# Fitting a minibinder to a Bacteroidota S1 domain protein

The surface covered by this binder combined the exposed edge of a β-strand with a neighbouring patch of aromatic and aliphatic side chains, bordered by acidic residues. It belongs to the target, a conserved virulence factor B first S1 domain-containing protein from Bacteroidota.

Target sequence: MEIGKTNRLKAARTTEFGFFLVDEEGNEVLLPNAYVSEELKLDDEIDVFIYRDSENRIVATTLKPYVELEEFAYLKVNQVNKFGAFLDWGLLKDLMVPFSEQNERMEEGNSYVIFMFMDESS

Starting binder, 65 residues: QSLKVYVLNKNDIKRMSKVVERFKRKGEKVDMKRQLERLLKDEEMPEDLKEILRELLKKYEEANQ

At the start, the binder's single strand formed backbone hydrogen bonds with target Val113, Phe115, Phe117 and Asp119, while its three helices lay over target Phe72, Tyr74 and their neighbours. Each variant was made from, and compared with, the working design, meaning the best one so far. All structures and outcomes here are computed predictions, with no experiment behind them.

## 1. Glu44 to Lys

Changing binder Glu44 to Lys was predicted to be harmless but brought no gain, so the starting design stayed. This loop residue only grazed target Tyr74 with either charge. Two contacts appeared elsewhere, including a salt bridge from binder Arg22 to target Glu70, without moving the ranking.

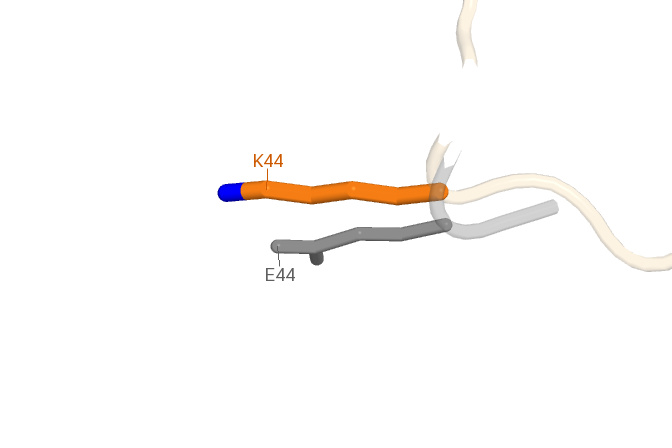
Glu44 to Lys, with the old side chain gray and the new one orange; target residues, blue in close-ups, are too distant to appear here. Here and below, any dashes link polar atoms that lie close in one sampled model; a bond that most other predictions lack is treated as absent in the text.

## 2. Gln1 to Gly, Leu8 to Phe, Glu28 to Gln

Together, Gln1 to Gly, Leu8 to Phe and Glu28 to Gln were predicted to boost binding greatly, and all three entered the working design. On the binder strand, Phe8 kept leucine's contacts with target Phe72 and Val113 and also reached Ile114 and Phe115. A broad, nonpolar ring plausibly filled this aromatic patch better.

Gly1 exchanged packing against target Met118 for a backbone hydrogen bond to Arg52. Binder Gln28 settled against target Glu70, which might have repelled the former glutamate. Binder Ser2 also gained a hydrogen bond to target Ser122, while bonds to target Glu101 and Asn103 were lost. No single mutation could be given the credit.

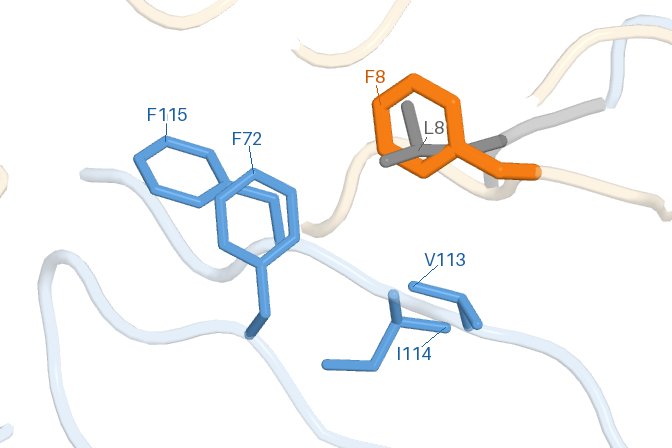
Leu8 to Phe beside target Phe72, Val113, Ile114 and Phe115.

## 3. Glu44 to Lys

Tried on the new working design, Glu44 to Lys ranked about level and was not kept. Both side chains again made only glancing contact with target Tyr74.

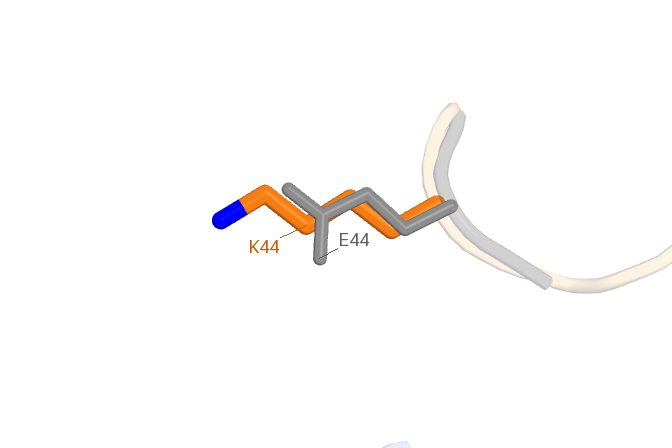
Glu44 to Lys, with no target residue near enough to show.

## 4. Gly1 to Glu

Gly1 to Glu was expected to leave affinity essentially unchanged, and glycine stayed. The backbone hydrogen bond to target Arg52 survived, joined by packing against target Met118 and Glu120 and a backbone bond to Ser122. However, the new carboxylate lay near that of target Glu120, and repulsion may have cancelled any benefit.

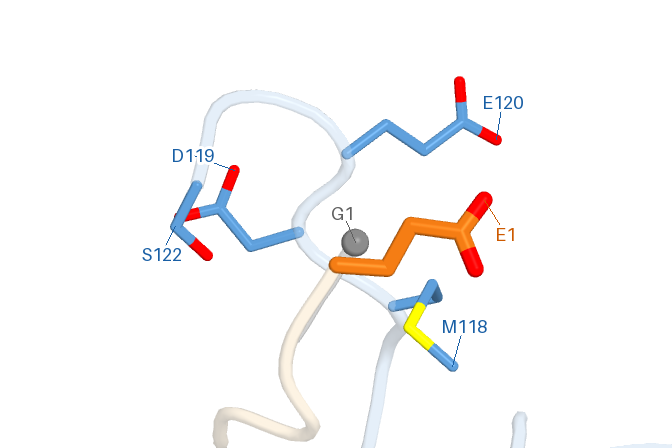
Gly1 to Glu near target Met118, Asp119, Glu120 and Ser122.

## 5. Glu44 to Phe

Mutating Glu44 to Phe made no real difference to the ranking, so the working design stood. Although aromatic rings can stack, this one scarcely reached target Tyr74 from its loop.

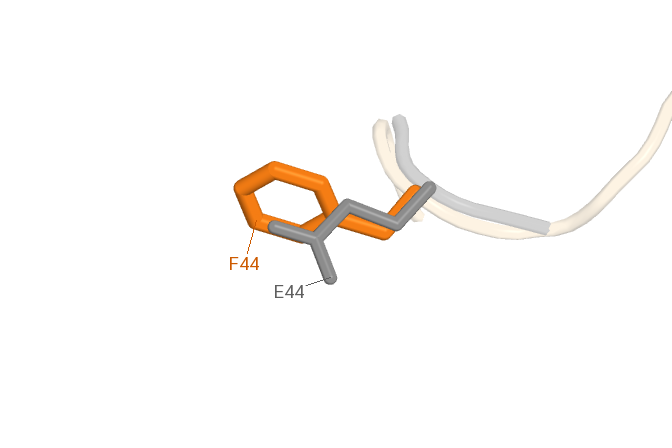
Glu44 to Phe, with no target residue within drawing range.

## 6. Ser2 to Asp, Leu3 to His, Arg38 to Ser

The combination of Ser2 to Asp, Leu3 to His and Arg38 to Ser was predicted to diminish binding sharply and was dropped. Asp2 kept its backbone pairing with target Asp119 but lost the hydrogen bond to Ser122. Where Leu3 had touched target Ile3, Gly4, Met116 and Met118, histidine met only Met116. In the binder's second helix, Ser38 gave up a salt bridge to target Glu71 and hydrogen bonds to the backbone of Tyr66 and Phe72.

Any of these losses could have contributed, as could the added negative charge near an acidic stretch of the target.

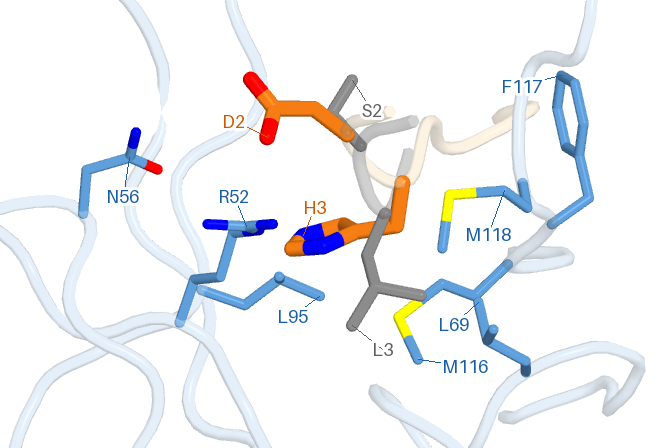
Leu3 to His and Ser2 to Asp, with target residues including Arg52, Met116, Phe117 and Met118.

## 7. Phe8 to Glu, Phe23 to Leu, Met32 to Val

With Phe8 to Glu, Phe23 to Leu and Met32 to Val, the variant ranked far lower and was discarded. Glu8 held its backbone bond to target Val113 but lost all of the ring's packing. In the binder's helices, Leu23 kept target Phe115 but not Phe117, and Val32 fell short of target Phe72. Placing a carboxylate against a hydrophobic patch was probably costly, though all three mutations removed nonpolar contact.

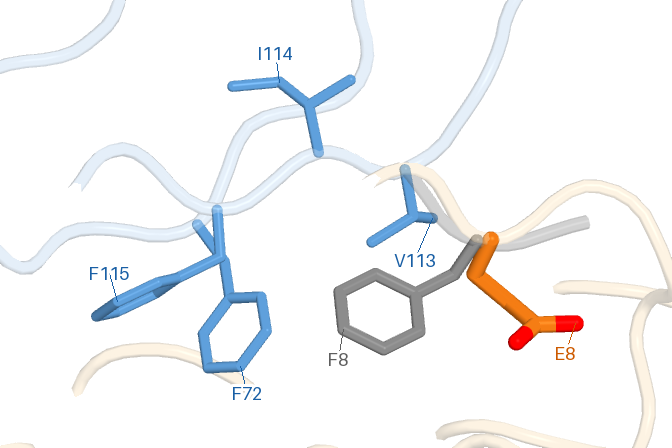
Phe8 to Glu with target Phe72, Val113, Ile114 and Phe115.

## 8. Tyr6 to Gln, Phe23 to Leu, Leu39 to Met

Tyr6 to Gln, Phe23 to Leu and Leu39 to Met were predicted to be harmless as a set, and the working design was retained. Gln6 preserved the backbone bond to target Phe115 and contact with Phe117, but stopped packing against Phe115. Leu23 stayed on target Phe115 and traded Phe117 for Glu70. The longer, flexible Met39 added target Tyr74 and Val113 to leucine's Phe72 and Ala73. These gains and losses may have balanced, or each may have mattered little.

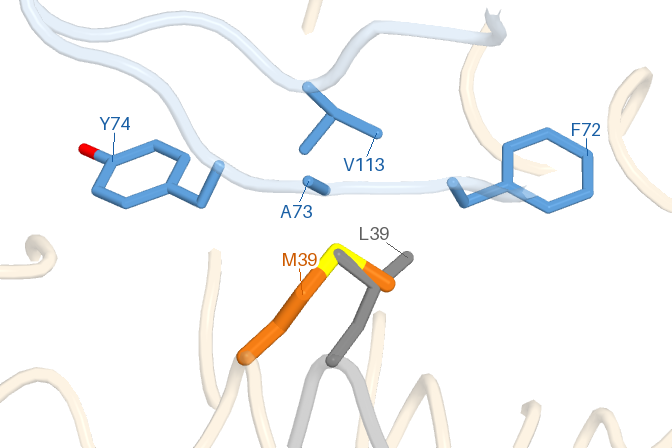
Leu39 to Met alongside target Phe72, Ala73, Tyr74 and Val113.

## 9. Leu3 to Gln

On its own, Leu3 to Gln ranked about the same and was not adopted. Glutamine kept target Met116, let go of Ile3, Gly4 and Met118, and formed a hydrogen bond to the backbone of target Arg52. That bond may have compensated, or leucine's wider packing may have been dispensable. Either way, the same lost packing could not be assumed to explain variant 6.

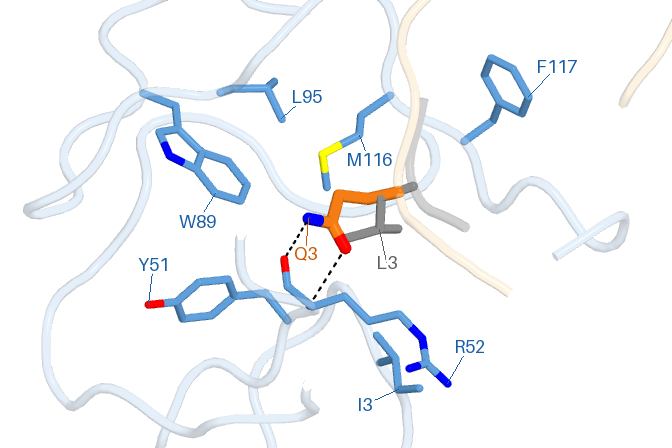
Leu3 to Gln among target residues including Ile3, Tyr51, Arg52 and Met116.

## 10. Val7 to Ala, Leu39 to Lys, Asp42 to Asn

Little change in affinity was expected from Val7 to Ala, Leu39 to Lys and Asp42 to Asn, and none was carried forward. Ala7 lost valine's close packing with target Met106, Tyr112 and Ile114, and binder Asn42 came away from target Tyr74. Lys39 remained against target Ala73 and donated hydrogen bonds to the backbone of Tyr66 and Phe72. These bonds, along with new contacts from binder Lys10 and Ile52 to target Tyr74, may have offset the losses.

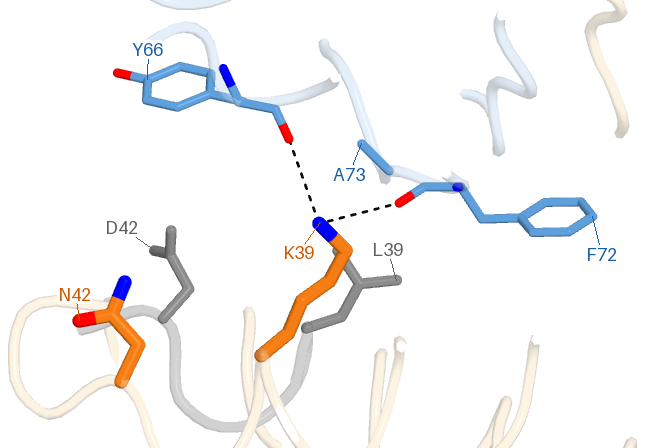
Leu39 to Lys and Asp42 to Asn near target Tyr66, Phe72 and Ala73, with the old binder overlaid on the new pose.

## 11. Glu44 to Ala

Shortening Glu44 to Ala was predicted to be neutral, leaving the working design in place. Contact with target Tyr74 remained marginal, suggesting that the glutamate had contributed little there.

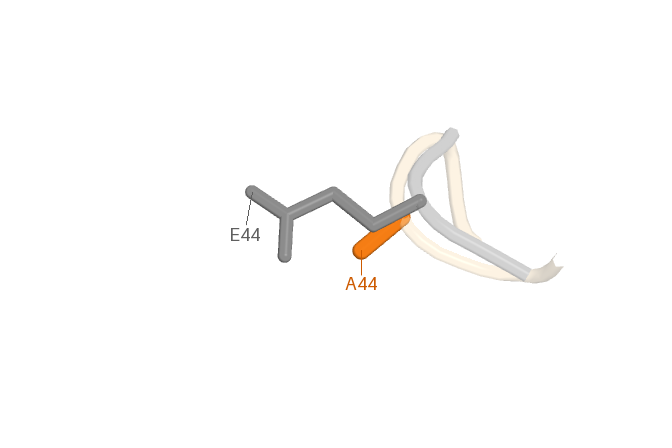
Glu44 to Ala, with the target too far away to be drawn.

## 12. Tyr6 to Arg, Phe8 to Tyr, Leu39 to Phe

Combining Tyr6 to Arg, Phe8 to Tyr and Leu39 to Phe was expected to reduce affinity substantially, and the set was rejected. Both strand positions kept their backbone bonds, but Arg6 no longer rested against target Phe115 or Phe117, and binder Tyr8 also lost target Phe115. Its added hydroxyl may have suited the nonpolar patch poorly. Binder Phe39 reached the same target residues as methionine had in variant 8, although its rigid bulk could also have played a part.

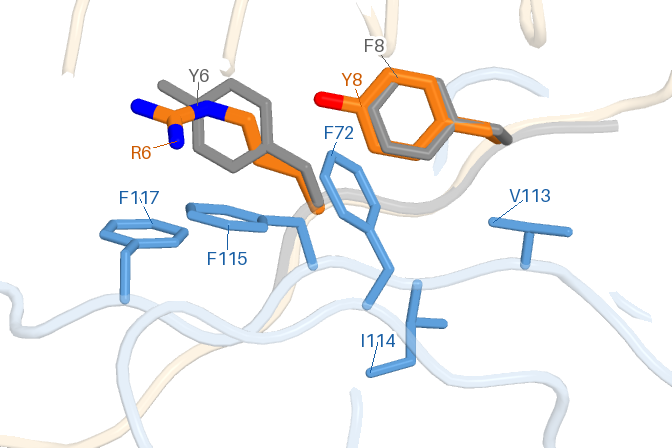
Phe8 to Tyr and Tyr6 to Arg with target Phe72, Val113, Ile114, Phe115 and Phe117.

## 13. Glu44 to Ile

Glu44 to Ile ranked on a par with the working design and was set aside. The branched, hydrophobic side chain merely brushed target Tyr74, just as glutamate had.

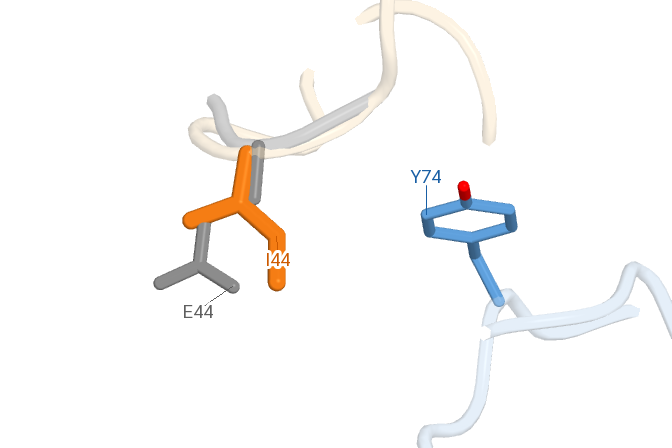
Glu44 to Ile near target Tyr74.

## 14. Arg38 to Val

The mutation Arg38 to Val was predicted to be harmless, though arginine stayed in the working design. Valine lost the salt bridge to target Glu71 and the hydrogen bonds to the backbone of Tyr66 and Phe72, with nothing in their place. The contacts did not explain this tolerance. One possibility is that exposed polar bonds gain little over those the same groups make with water.

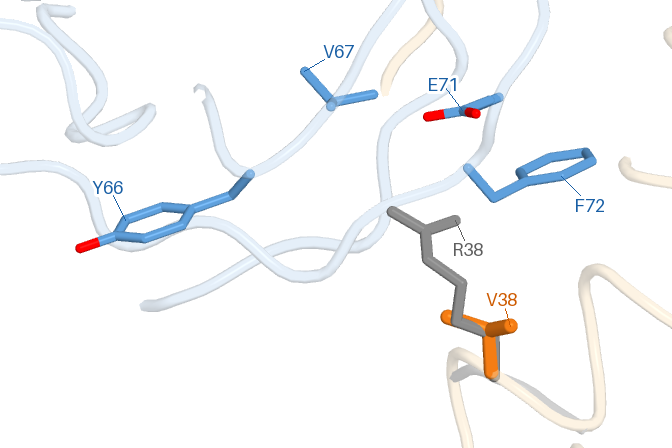
Arg38 to Val beside target Tyr66, Val67, Glu71 and Phe72.

## 15. Ile13 to Val, Met16 to Asn, Glu44 to Met

Ile13 to Val, Met16 to Asn and Glu44 to Met were together predicted to be very harmful and were not kept. Met16, in the binder's first helix, had lain against target Phe72 and Val113, whereas the shorter, polar asparagine made no lasting contact. Binder positions 13 and 44 lost only faint contacts with target Val113 and Tyr74, respectively. Binder Val20 also left target Phe72. Removing the methionine seemed the likeliest cause, but no variant isolated it.

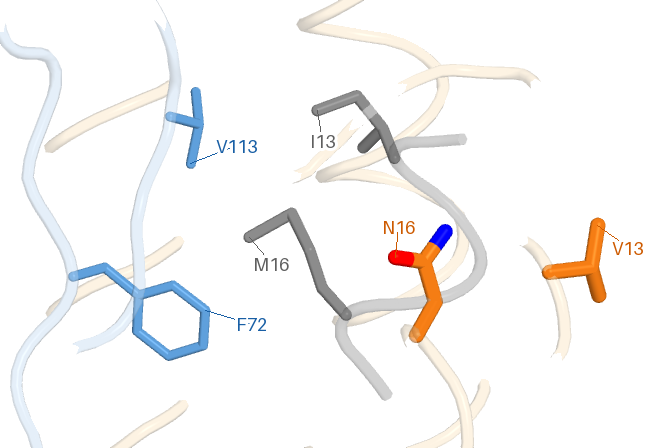
Met16 to Asn and Ile13 to Val with target Phe72 and Val113.

## 16. Tyr6 to Phe

Tyr6 to Phe was predicted to boost binding, and this variant became the working design. Removing the hydroxyl preserved the backbone bond to target Phe115, yet the ring stopped packing against Phe115 and Phe117, so local contacts did not account for the gain.

Farther away, binder Lys24 met target Glu70, and binder Arg25 formed a salt bridge with target Glu2 while also approaching the like-charged Lys5. Binder Phe23 lost target Phe115, one of several packing losses. The benefit may have come from a shift in how the binder sat.

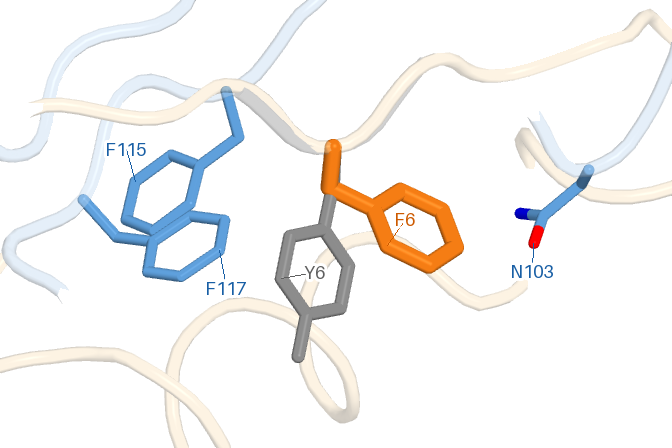
Tyr6 to Phe near target Asn103, Phe115 and Phe117.

## 17. Gly1 to Asp, Phe8 to Leu, Lys24 to Glu

The variant carrying Gly1 to Asp, Phe8 to Leu and Lys24 to Glu ranked much lower and was dropped. Leu8 kept target Phe72 and Val113 but lost Ile114 and Phe115, reversing the change seen in variant 2. Binder Glu24 left target Glu70, as might happen between like charges. Binder Asp1 retained the bond to target Arg52 and touched Met118, while binder Ser2 lost its hydrogen bond to target Ser122. Both reduced packing and added negative charge could have been responsible.

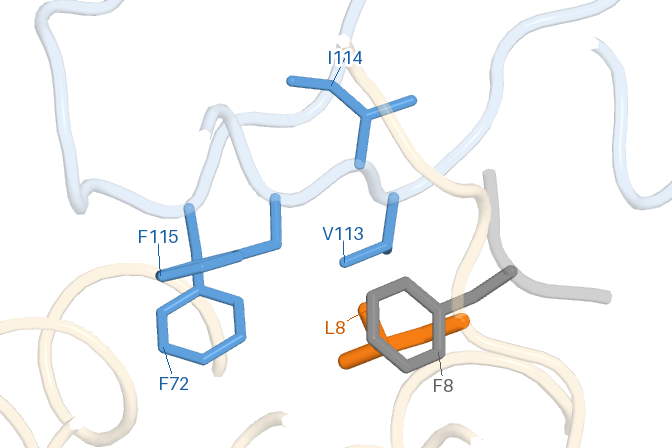
Phe8 to Leu beside target Phe72, Val113, Ile114 and Phe115.

## 18. Phe23 to Ser

Phe23 to Ser was expected to reduce affinity, so phenylalanine stayed. Its ring had reached from the binder's first helix to target Phe117, while serine instead formed a hydrogen bond with target Glu70. Nearby, binder Val20 and Lys24 lost target Phe115 and Glu70, respectively. Since leucine had been tolerated here in variant 8, the position seemed to call for hydrophobic bulk, though not necessarily a ring.

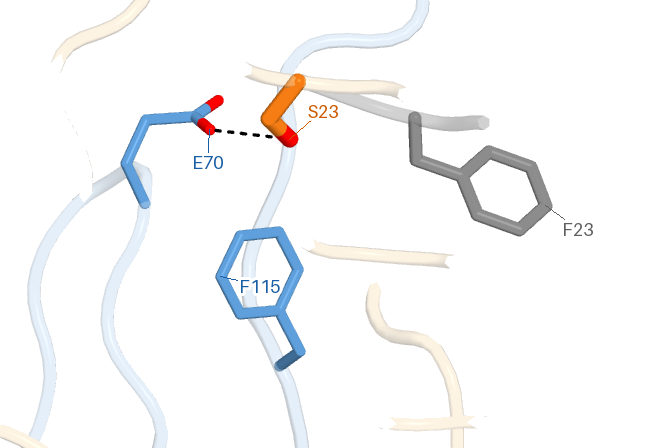
Phe23 to Ser with target Glu70 and Phe115, the old binder superimposed on the new pose.

## The best design

Variant 16 was the best overall and ranked far higher than the start, with a confidently predicted interface. It carried Gln1 to Gly, Tyr6 to Phe, Leu8 to Phe and Glu28 to Gln.

Final sequence: GSLKVFVFNKNDIKRMSKVVERFKRKGQKVDMKRQLERLLKDEEMPEDLKEILRELLKKYEEANQ

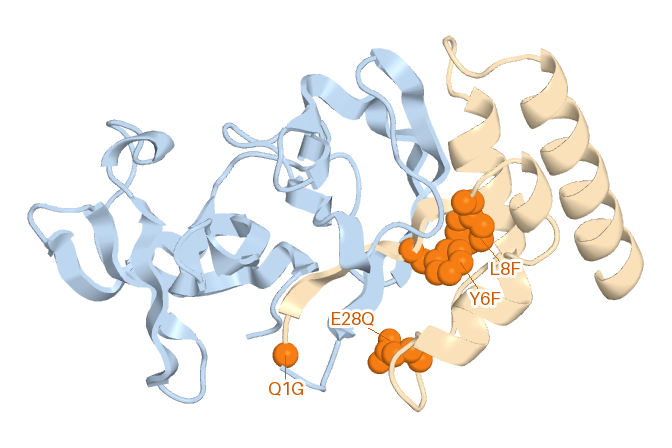
The whole final complex, with the target pale blue, the binder pale orange and the side chains that differ from the start as orange spheres.

## What this target wants from a binder

The predictions favored a binder strand paired with the target's edge through binder positions 2, 4, 6 and 8, backed by nonpolar side chains covering target Phe72, Val113, Phe115 and Phe117. Pairing alone was not enough, since it persisted in variants that ranked far lower.

On the binder strand, Phe was favored over Tyr at position 6 in a direct comparison. Phe also looked best at position 8, although that position always changed alongside others. In the first helix, the predictions favored a large hydrophobic residue at 23 and probably at 16. Around the rim, the best design placed neutral or positive side chains (Lys24, Arg25 and Gln28) near target Glu70 and kept binder Ser2 bonded to target Ser122.

Binder position 44 accepted every single mutation tried. Glu1, Gln3 and Val38 were also tolerated individually, as were Ala7 and Met39 or Lys39 in combinations. The clearest thing to avoid was a small polar residue at binder position 23. With less certainty, because the evidence came from grouped mutations, the predictions also disfavored Glu, Tyr or Leu at 8, Asn at 16, Arg at 6, and acidic residues at 2 or 24.